Shaping a minibinder against a Toprim domain-containing protein

This site on a Toprim domain-containing protein poses a problem of mixed chemistry. Its helices display arginines, acidic groups, small polar side chains and hydrophobic ones close together, and a helical minibinder must fit them all at once. Every structure and outcome here comes from computation, with nothing measured.

Target sequence: MTRDSFHGIGRGSSNAEERWHQAAQALAGARLRNRKANAVVLVEGRRDREALEGLGFSGPIEVLNRGWPVDDVLVFLVETYGRRSQVDRGPSVIVLMDWDRTGGRLQANIRRNLESLDVGFDEQLRSVLMRCLKPETRVVEGLSGLVDVLGPLVDMYDD

Starting binder: SVEEYIETAEQLEKVNRLFPKYLADLEAERARVAAALAAAGGEEREDTQERLEDVKEDIEMLFRNHRRIVEVLTEHLEKLLAEILA

Structure prediction before any mutation:
């Protein structure tokens, strides 16, 4: 009575594996800027920050939910991190709200305010994560549950 | 400094210039959702009503954000002017 063990390659179709690689690529790019260019990642709350720290984001991460009006958080970001990265002259802020309906509305509100304040910001990470990881999670903190698979993939694109 | 004053004044001008554009965008969205609600039936009506309330809330937030940012920048301009005139 012997049961063969198979070391499966994918978690579904090759299309699903491609989604994970695209998400990992976007995470690796953002992580590099976060570590090396002082690009701050703005997330909704503490658990979102913890999820990113678990993926190796060792640079600045700020939380929106800190008991301040949103506008005061954004002014703080401008004063602390500037309108552009002083290292690579790219966007100083990576805006990463959850990709559910409430998170999308927060994202749009923050976009409008940062545009008004003439701040360079990046929404590409969120856009890729939403497109590629929506079946698995709609919130940033959900990345914590994916670290065992996603972490090594992100490290693979680390350059 | 005079340079900081000019930069802050330009920020305030941009904030006030962009506000009516963002308001018009949200008001247009409110109108689209309201029209969809008038045509909605069954299960779709409940979701469409929720979306209408969300847009109304977003408009209220836009006003609150604008007021606060104008206050912050105006206070900053007053401080910078006092420093220049001292």

Initially, the binder's first helix lies along target Arg112, Glu115, Ser116 and Asp118. Its second runs from target Arg101 and Arg105 past Asn109 and Asn113 to Asp71, Asp72 and Val75. All mutations are in the binder, and each variant is built on and compared with the baseline, the best design so far.

Q: In the second helix, binder Arg51 rests against the like-charged target Arg101, while binder Arg68 touches target Asp71 and forms a salt bridge with Asp72. True or false: Arg51Ala + Arg68Gln strengthens binding.

A: False; predicted binding gets weaker. Ala51 only grazes target Arg101, and Gln68 keeps the Asp71 contact without the salt bridge. Binder Asp47 also loses its bridge to target Arg101. The lost charge pairs may outweigh any relief from repulsion, though neither mutation is tested alone.

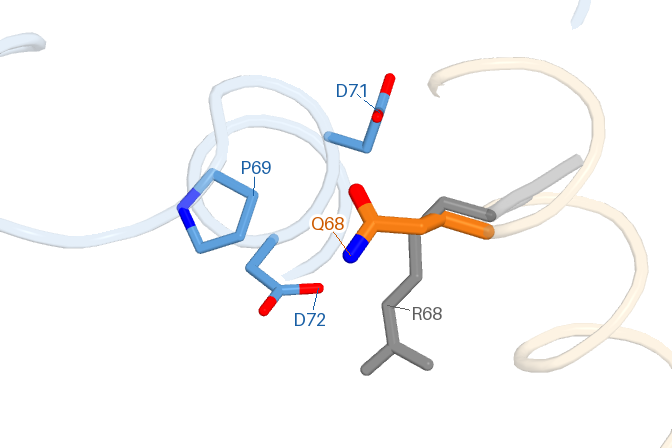
Arg68Gln beside target Pro69, Asp71 and Asp72, with the old side chain gray, the new one orange and target residues blue. Each close-up shows one of several predicted models, with close polar atoms joined by dashes; only those that persist from model to model count as bonds in the text.

Q: Binder Leu26, in the first helix, just brushes target Arg112. Does Leu26Phe weaken or strengthen the binder's grip?

A: It greatly weakens the predicted grip. The variant cannot be placed reliably on the target, so no contacts explain the loss. The aromatic ring may be too bulky here.

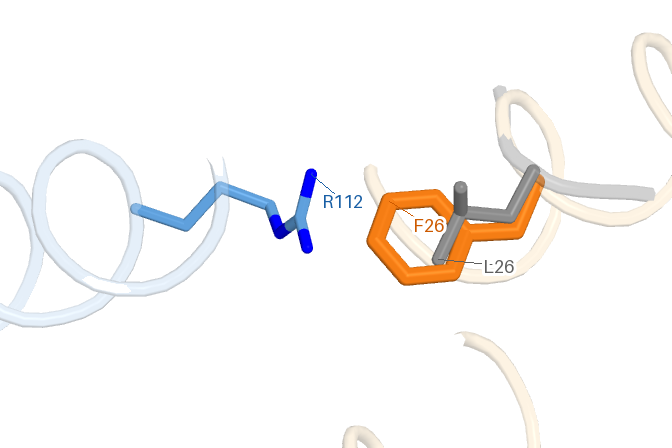
Leu26Phe near target Arg112, with the variant laid onto the baseline's pose.

Q: Binder Val15, in the first helix, sits against target Ser116. How does Val15Ala affect recognition of the target?

A: Predicted recognition improves greatly, and this variant becomes the baseline. Ala15 makes only faint contact with Ser116. Binder Leu18 gains contact with target Glu115, while binder Met61 loses target Asn109. Replacing branched valine with small, helix-friendly alanine may let the helix settle more comfortably against the target.

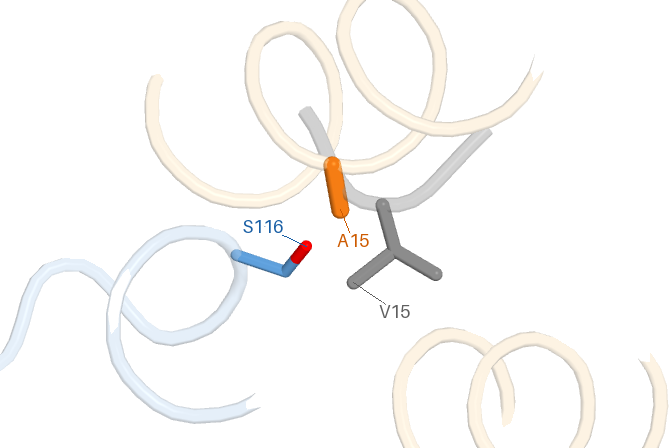
Val15Ala opposite target Ser116.

Q: Binder Arg68 engages target Asp71 and Asp72, and its neighbor Ile69 lies against target Asn113 and Leu117. Does Arg68His + Ile69Leu make the association less stable?

A: Yes, the modelled association becomes much less stable. His68 scarcely reaches either aspartate, and Leu69 meets target Ser116 and Leu117. Binder Leu26 gains contact with target Arg112, but binder Val72 loses target Val75. The missing salt bridge, the altered branching at position 69, or both could be responsible.

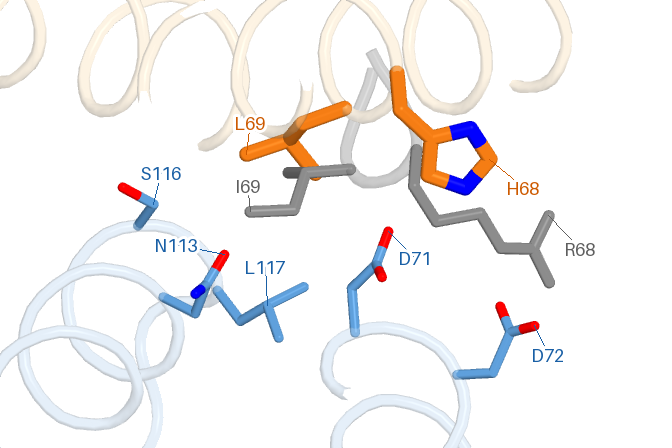
Arg68His + Ile69Leu among target Asp71, Asp72, Asn113, Ser116 and Leu117.

Q: Binder Leu73, in the second helix, has no lasting contact with the target. Does Leu73Phe reduce binding?

A: No, it increases predicted binding, and Phe73 joins Ala15 in the baseline. The ring reaches target Leu117, probably covering hydrophobic surface that leucine leaves exposed. Binder Gln11 now touches and hydrogen-bonds to target Asp118, and binder Leu26 meets target Arg112, although binder Ile69 loses target Asn113.

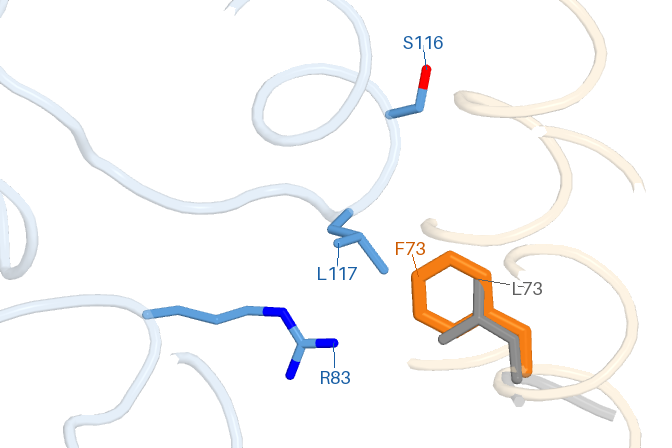
Leu73Phe with target Arg83, Ser116 and Leu117.

Q: Binder Leu18, in the first helix, contacts target Glu115 and Ser116, while binder Arg68 touches target Asp71 and pairs with Asp72. Leu18Val + Arg68Lys: good idea or bad idea for binding?

A: Bad idea; predicted binding drops sharply. Lys68 preserves both interactions, but Val18 keeps only Glu115. Binder Lys14 and Tyr22 gain contact with target Asp118 and Glu115, respectively. However, binder Gln11 loses its hydrogen bond to target Asp118, and binder Glu50 its salt bridge to target Arg101. Valine's shorter reach is a plausible cause, though the lysine may contribute.

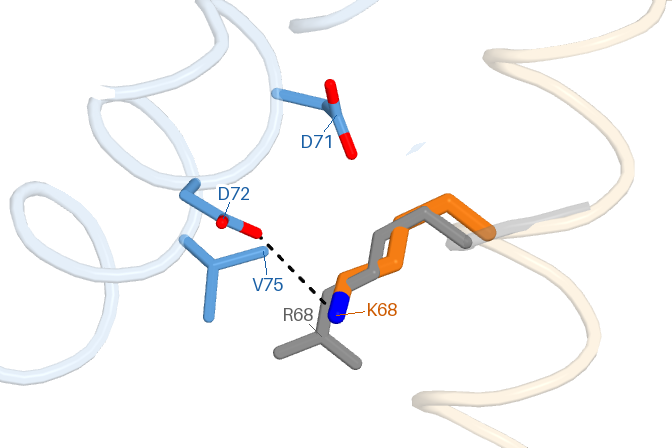
Arg68Lys beside target Asp71, Asp72 and Val75.

Q: In the current baseline, binder Ala15 nestles against target Ser116. True or false: Ala15Asn strengthens binding.

A: False; computed binding gets far weaker. Asn15 still touches Ser116, so the contacts alone offer no explanation. Since both valine and asparagine fare much worse than alanine, space here is probably tight.

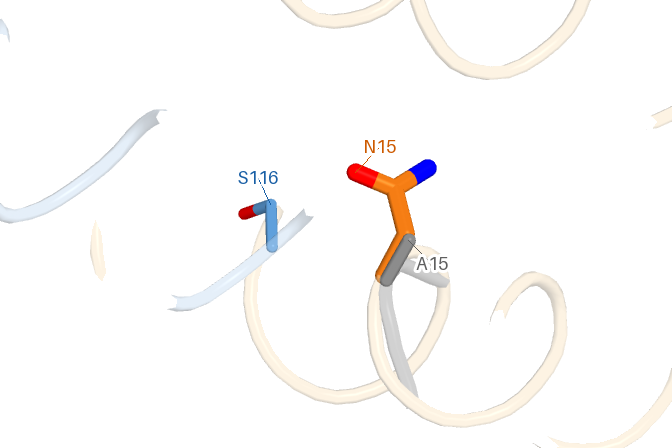
Ala15Asn opposite target Ser116.

Q: Binder Leu26 now lies against target Arg112. Would you expect Leu26Lys to weaken or strengthen the grip?

A: It weakens the modelled grip severely. Lys26 puts a positive charge beside Arg112, and binder Glu50 loses its salt bridge to target Arg101. Repulsion is a likely cause. With phenylalanine also faring poorly, this position seems to suit an uncharged side chain of moderate size.

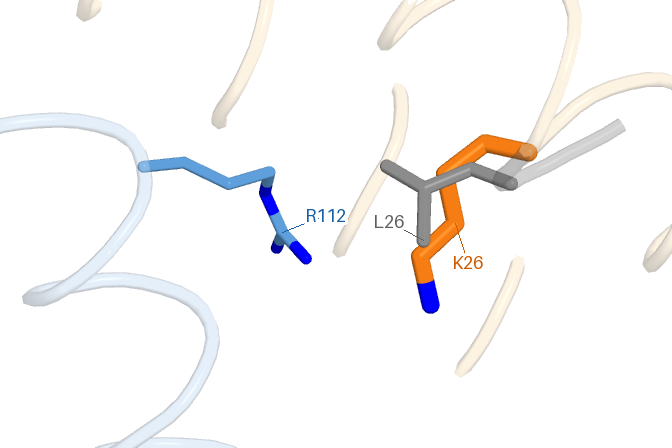
Leu26Lys next to target Arg112.

Q: Binder Tyr22, in the first helix, leans on target Arg112, and binder Arg68 still engages target Asp71 and Asp72. What does Tyr22Phe + Arg68His do to recognition?

A: Predicted recognition looks essentially the same, and the baseline stays. Phe22 contacts target Arg112 and Glu115. His68 touches both aspartates and hydrogen-bonds to target Asp71, which binder Asn65 also meets. These contacts may offset the lost salt bridge. Histidine's tolerance here casts suspicion on Ile69Leu in the earlier pair, although the backgrounds differ.

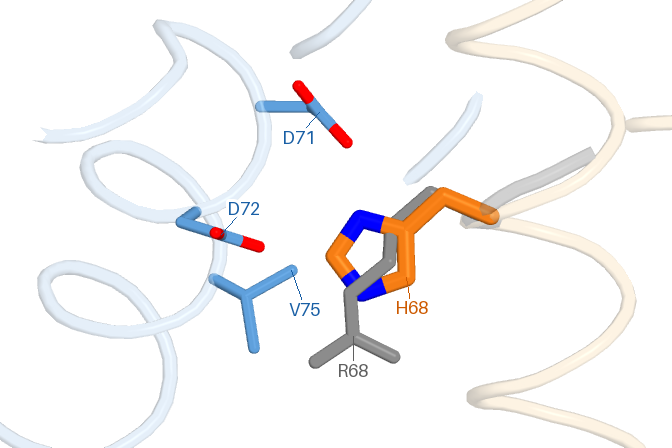
Arg68His with target Asp71, Asp72 and Val75.

Q: Binder Asp58, in the second helix, forms a salt bridge with target Arg105. Does Asp58Trp make the association less stable?

A: Yes, predicted stability falls steeply. The binder adopts a different pose, with Trp58 against target Val63 and Arg66. Exchanging a small acid for a large neutral ring removes a charge pair and may leave too little room for the original arrangement.

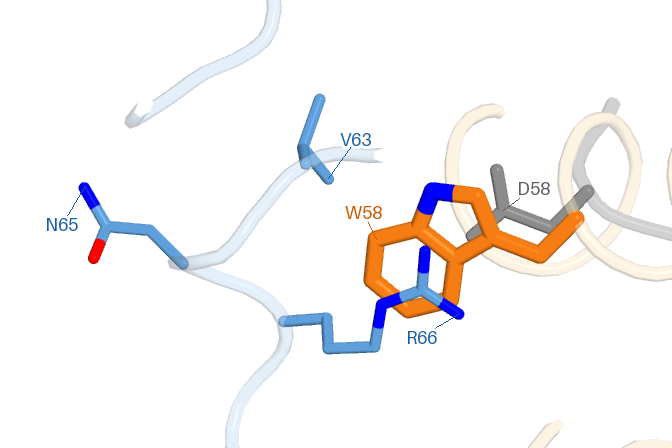
Asp58Trp near target Val63, Asn65 and Arg66, with the old binder laid onto the new pose.

Q: Along the second helix, binder Asn65 touches target Asn113, and binder Val72 touches target Val75. Does Asn65Gly + Val72Tyr reduce binding?

A: No, computed binding increases, and both mutations enter the baseline. Gly65 only skims target Asp71 and Asn113, while Tyr72 spans target Val75, Glu79 and Leu117. Binder Arg68 gains target Val75 and binder Ile69 regains target Asn113, though binder Arg51 no longer rests on target Arg101. The ring may cover more hydrophobic surface while glycine makes room, but their contributions cannot be separated.

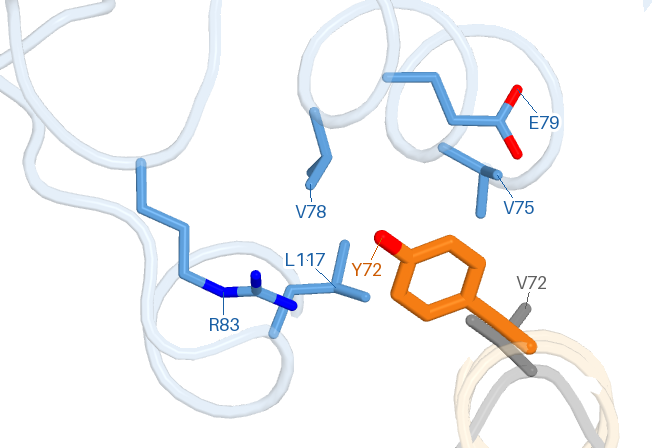
Val72Tyr among target Val75, Val78, Glu79, Arg83 and Leu117.

Q: Binder Gln11, in the first helix, touches and hydrogen-bonds to target Asp118. Binder Tyr22 contacts target Arg112 and hydrogen-bonds to Glu115. Gln11Arg + Tyr22Phe: good idea or bad idea?

A: Neither, really; predicted binding holds steady, and the pair is not kept. Arg11 forms a salt bridge with Asp118 but also presses against the positive target Arg83, effects that may cancel. Phe22 touches both partners without the hydrogen bond, suggesting that the hydroxyl is dispensable. Binder Tyr72 gains a hydrogen bond to target Glu79, and binder Ile69 loses target Ser116.

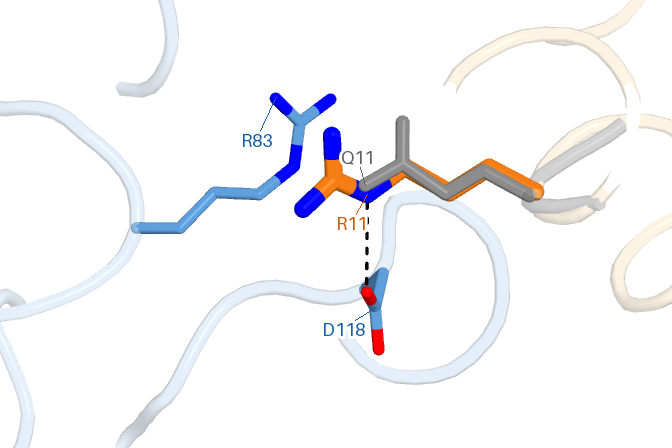
Gln11Arg with target Arg83 and Asp118.

Q: Binder Glu57, in the second helix, forms a salt bridge with target Arg105. True or false: Glu57Arg strengthens binding.

A: False; predicted binding is essentially unchanged, and Glu57 stays. Arg57 brings a like charge near Arg105, and binder Arg51 regains contact with target Arg101. The reversal may be tolerated because binder Asp54 and Asp58 already pair with target Arg105.

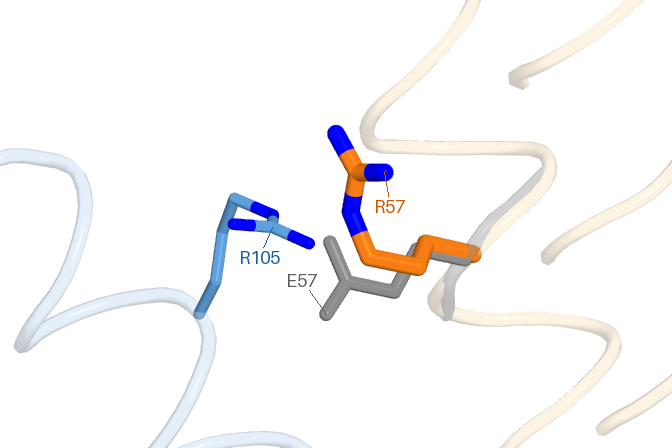
Glu57Arg beside target Arg105.

Q: Glu57Asp shortens that same binder partner of target Arg105 while keeping its charge. Does it weaken or strengthen the grip?

A: Neither; the computed grip is about the same, and the baseline stands. Asp57 hardly reaches Arg105, and binder Arg51 again meets target Arg101. Both replacements suggest that this salt bridge contributes little.

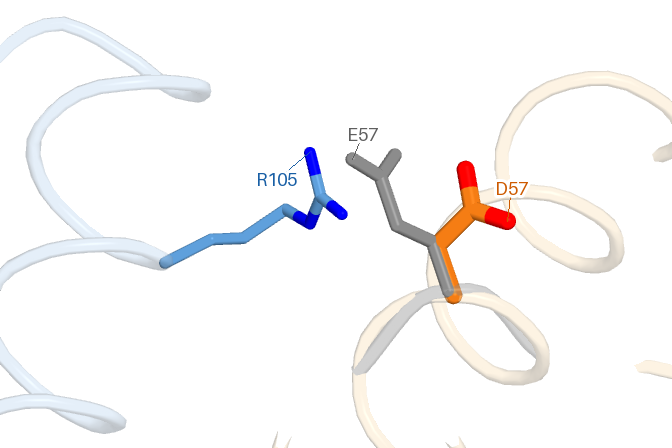
Glu57Asp beside target Arg105.

Q: In the first helix, binder Lys14 hydrogen-bonds to the backbone of target Glu115 and forms a salt bridge with Asp118. Binder Leu18 also touches target Glu115. How does Lys14Gln + Leu18Ala affect recognition?

A: Predicted recognition suffers badly. Neither new residue holds a consistent target contact. Binder Gln11 also stops resting against target Asp118, and binder Leu26 against target Arg112. Removing a charge pair and a hydrophobic contact together probably loosens the first helix, with each mutation's share unknown.

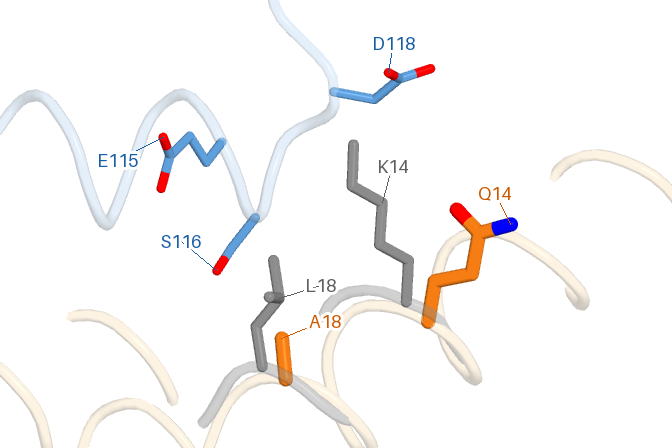
Lys14Gln + Leu18Ala opposite target Glu115, Ser116 and Asp118.

Q: Binder Arg51 sits near the like-charged target Arg101, while binder His76, farther along the second helix, has no persistent target contact. Does Arg51Met + His76Asp make the association less stable?

A: No, modelled stability is about the same, and neither mutation is kept. Met51 only brushes Arg101, and Asp76 finds no regular partner. Both positions appear peripheral, so the repulsion removed is probably minor.

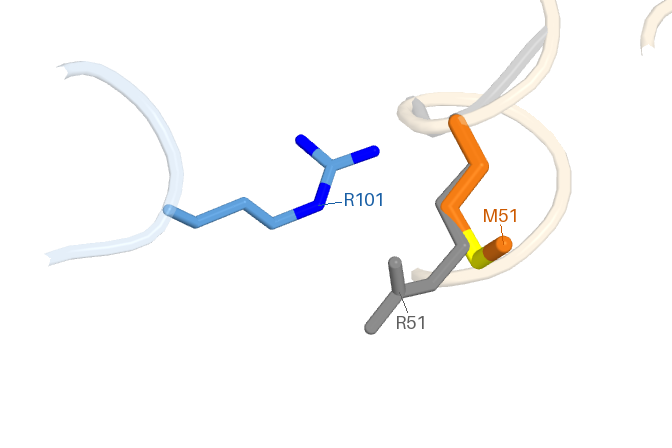
Arg51Met near target Arg101.

The best design overall carries Val15Ala + Asn65Gly + Val72Tyr + Leu73Phe. Its interface is modelled with confidence, and its predicted binding is far better than the starting binder's.

Final binder: SVEEYIETAEQLEKANRLFPKYLADLEAERARVAAALAAAGGEEREDTQERLEDVKEDIEMLFRGHRRIVEYFTEHLEKLLAEILA

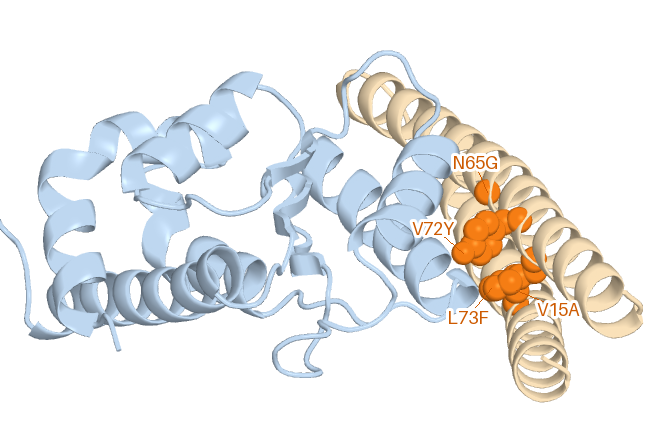
The final complex, with the target pale blue, the binder pale orange and the side chains that differ from the start as orange spheres.

On the binder's first helix, the predictions favor small alanine at position 15 facing target Ser116, and leucine at 26 beside target Arg112. They also favor keeping binder Lys14 and Leu18 together, supplying a positive charge for target Asp118 and hydrophobic reach toward Glu115. Either tyrosine or phenylalanine appears acceptable at binder position 22.

On the second helix, they favor acidic Asp58 opposite target Arg105, and aromatic rings at binder positions 72 and 73 over the patch formed by target Val75 and Leu117, with Tyr72 tested only alongside Gly65. Binder Ile69 seems worth retaining, as does a side chain at 68 that can bond with target Asp71 or Asp72. Binder positions 11, 51, 57 and 76 look more forgiving. The predictions argue against enlarging residue 15, shortening residue 18, placing a ring or positive charge at 26, or trading the acid at 58 for a bulky aromatic.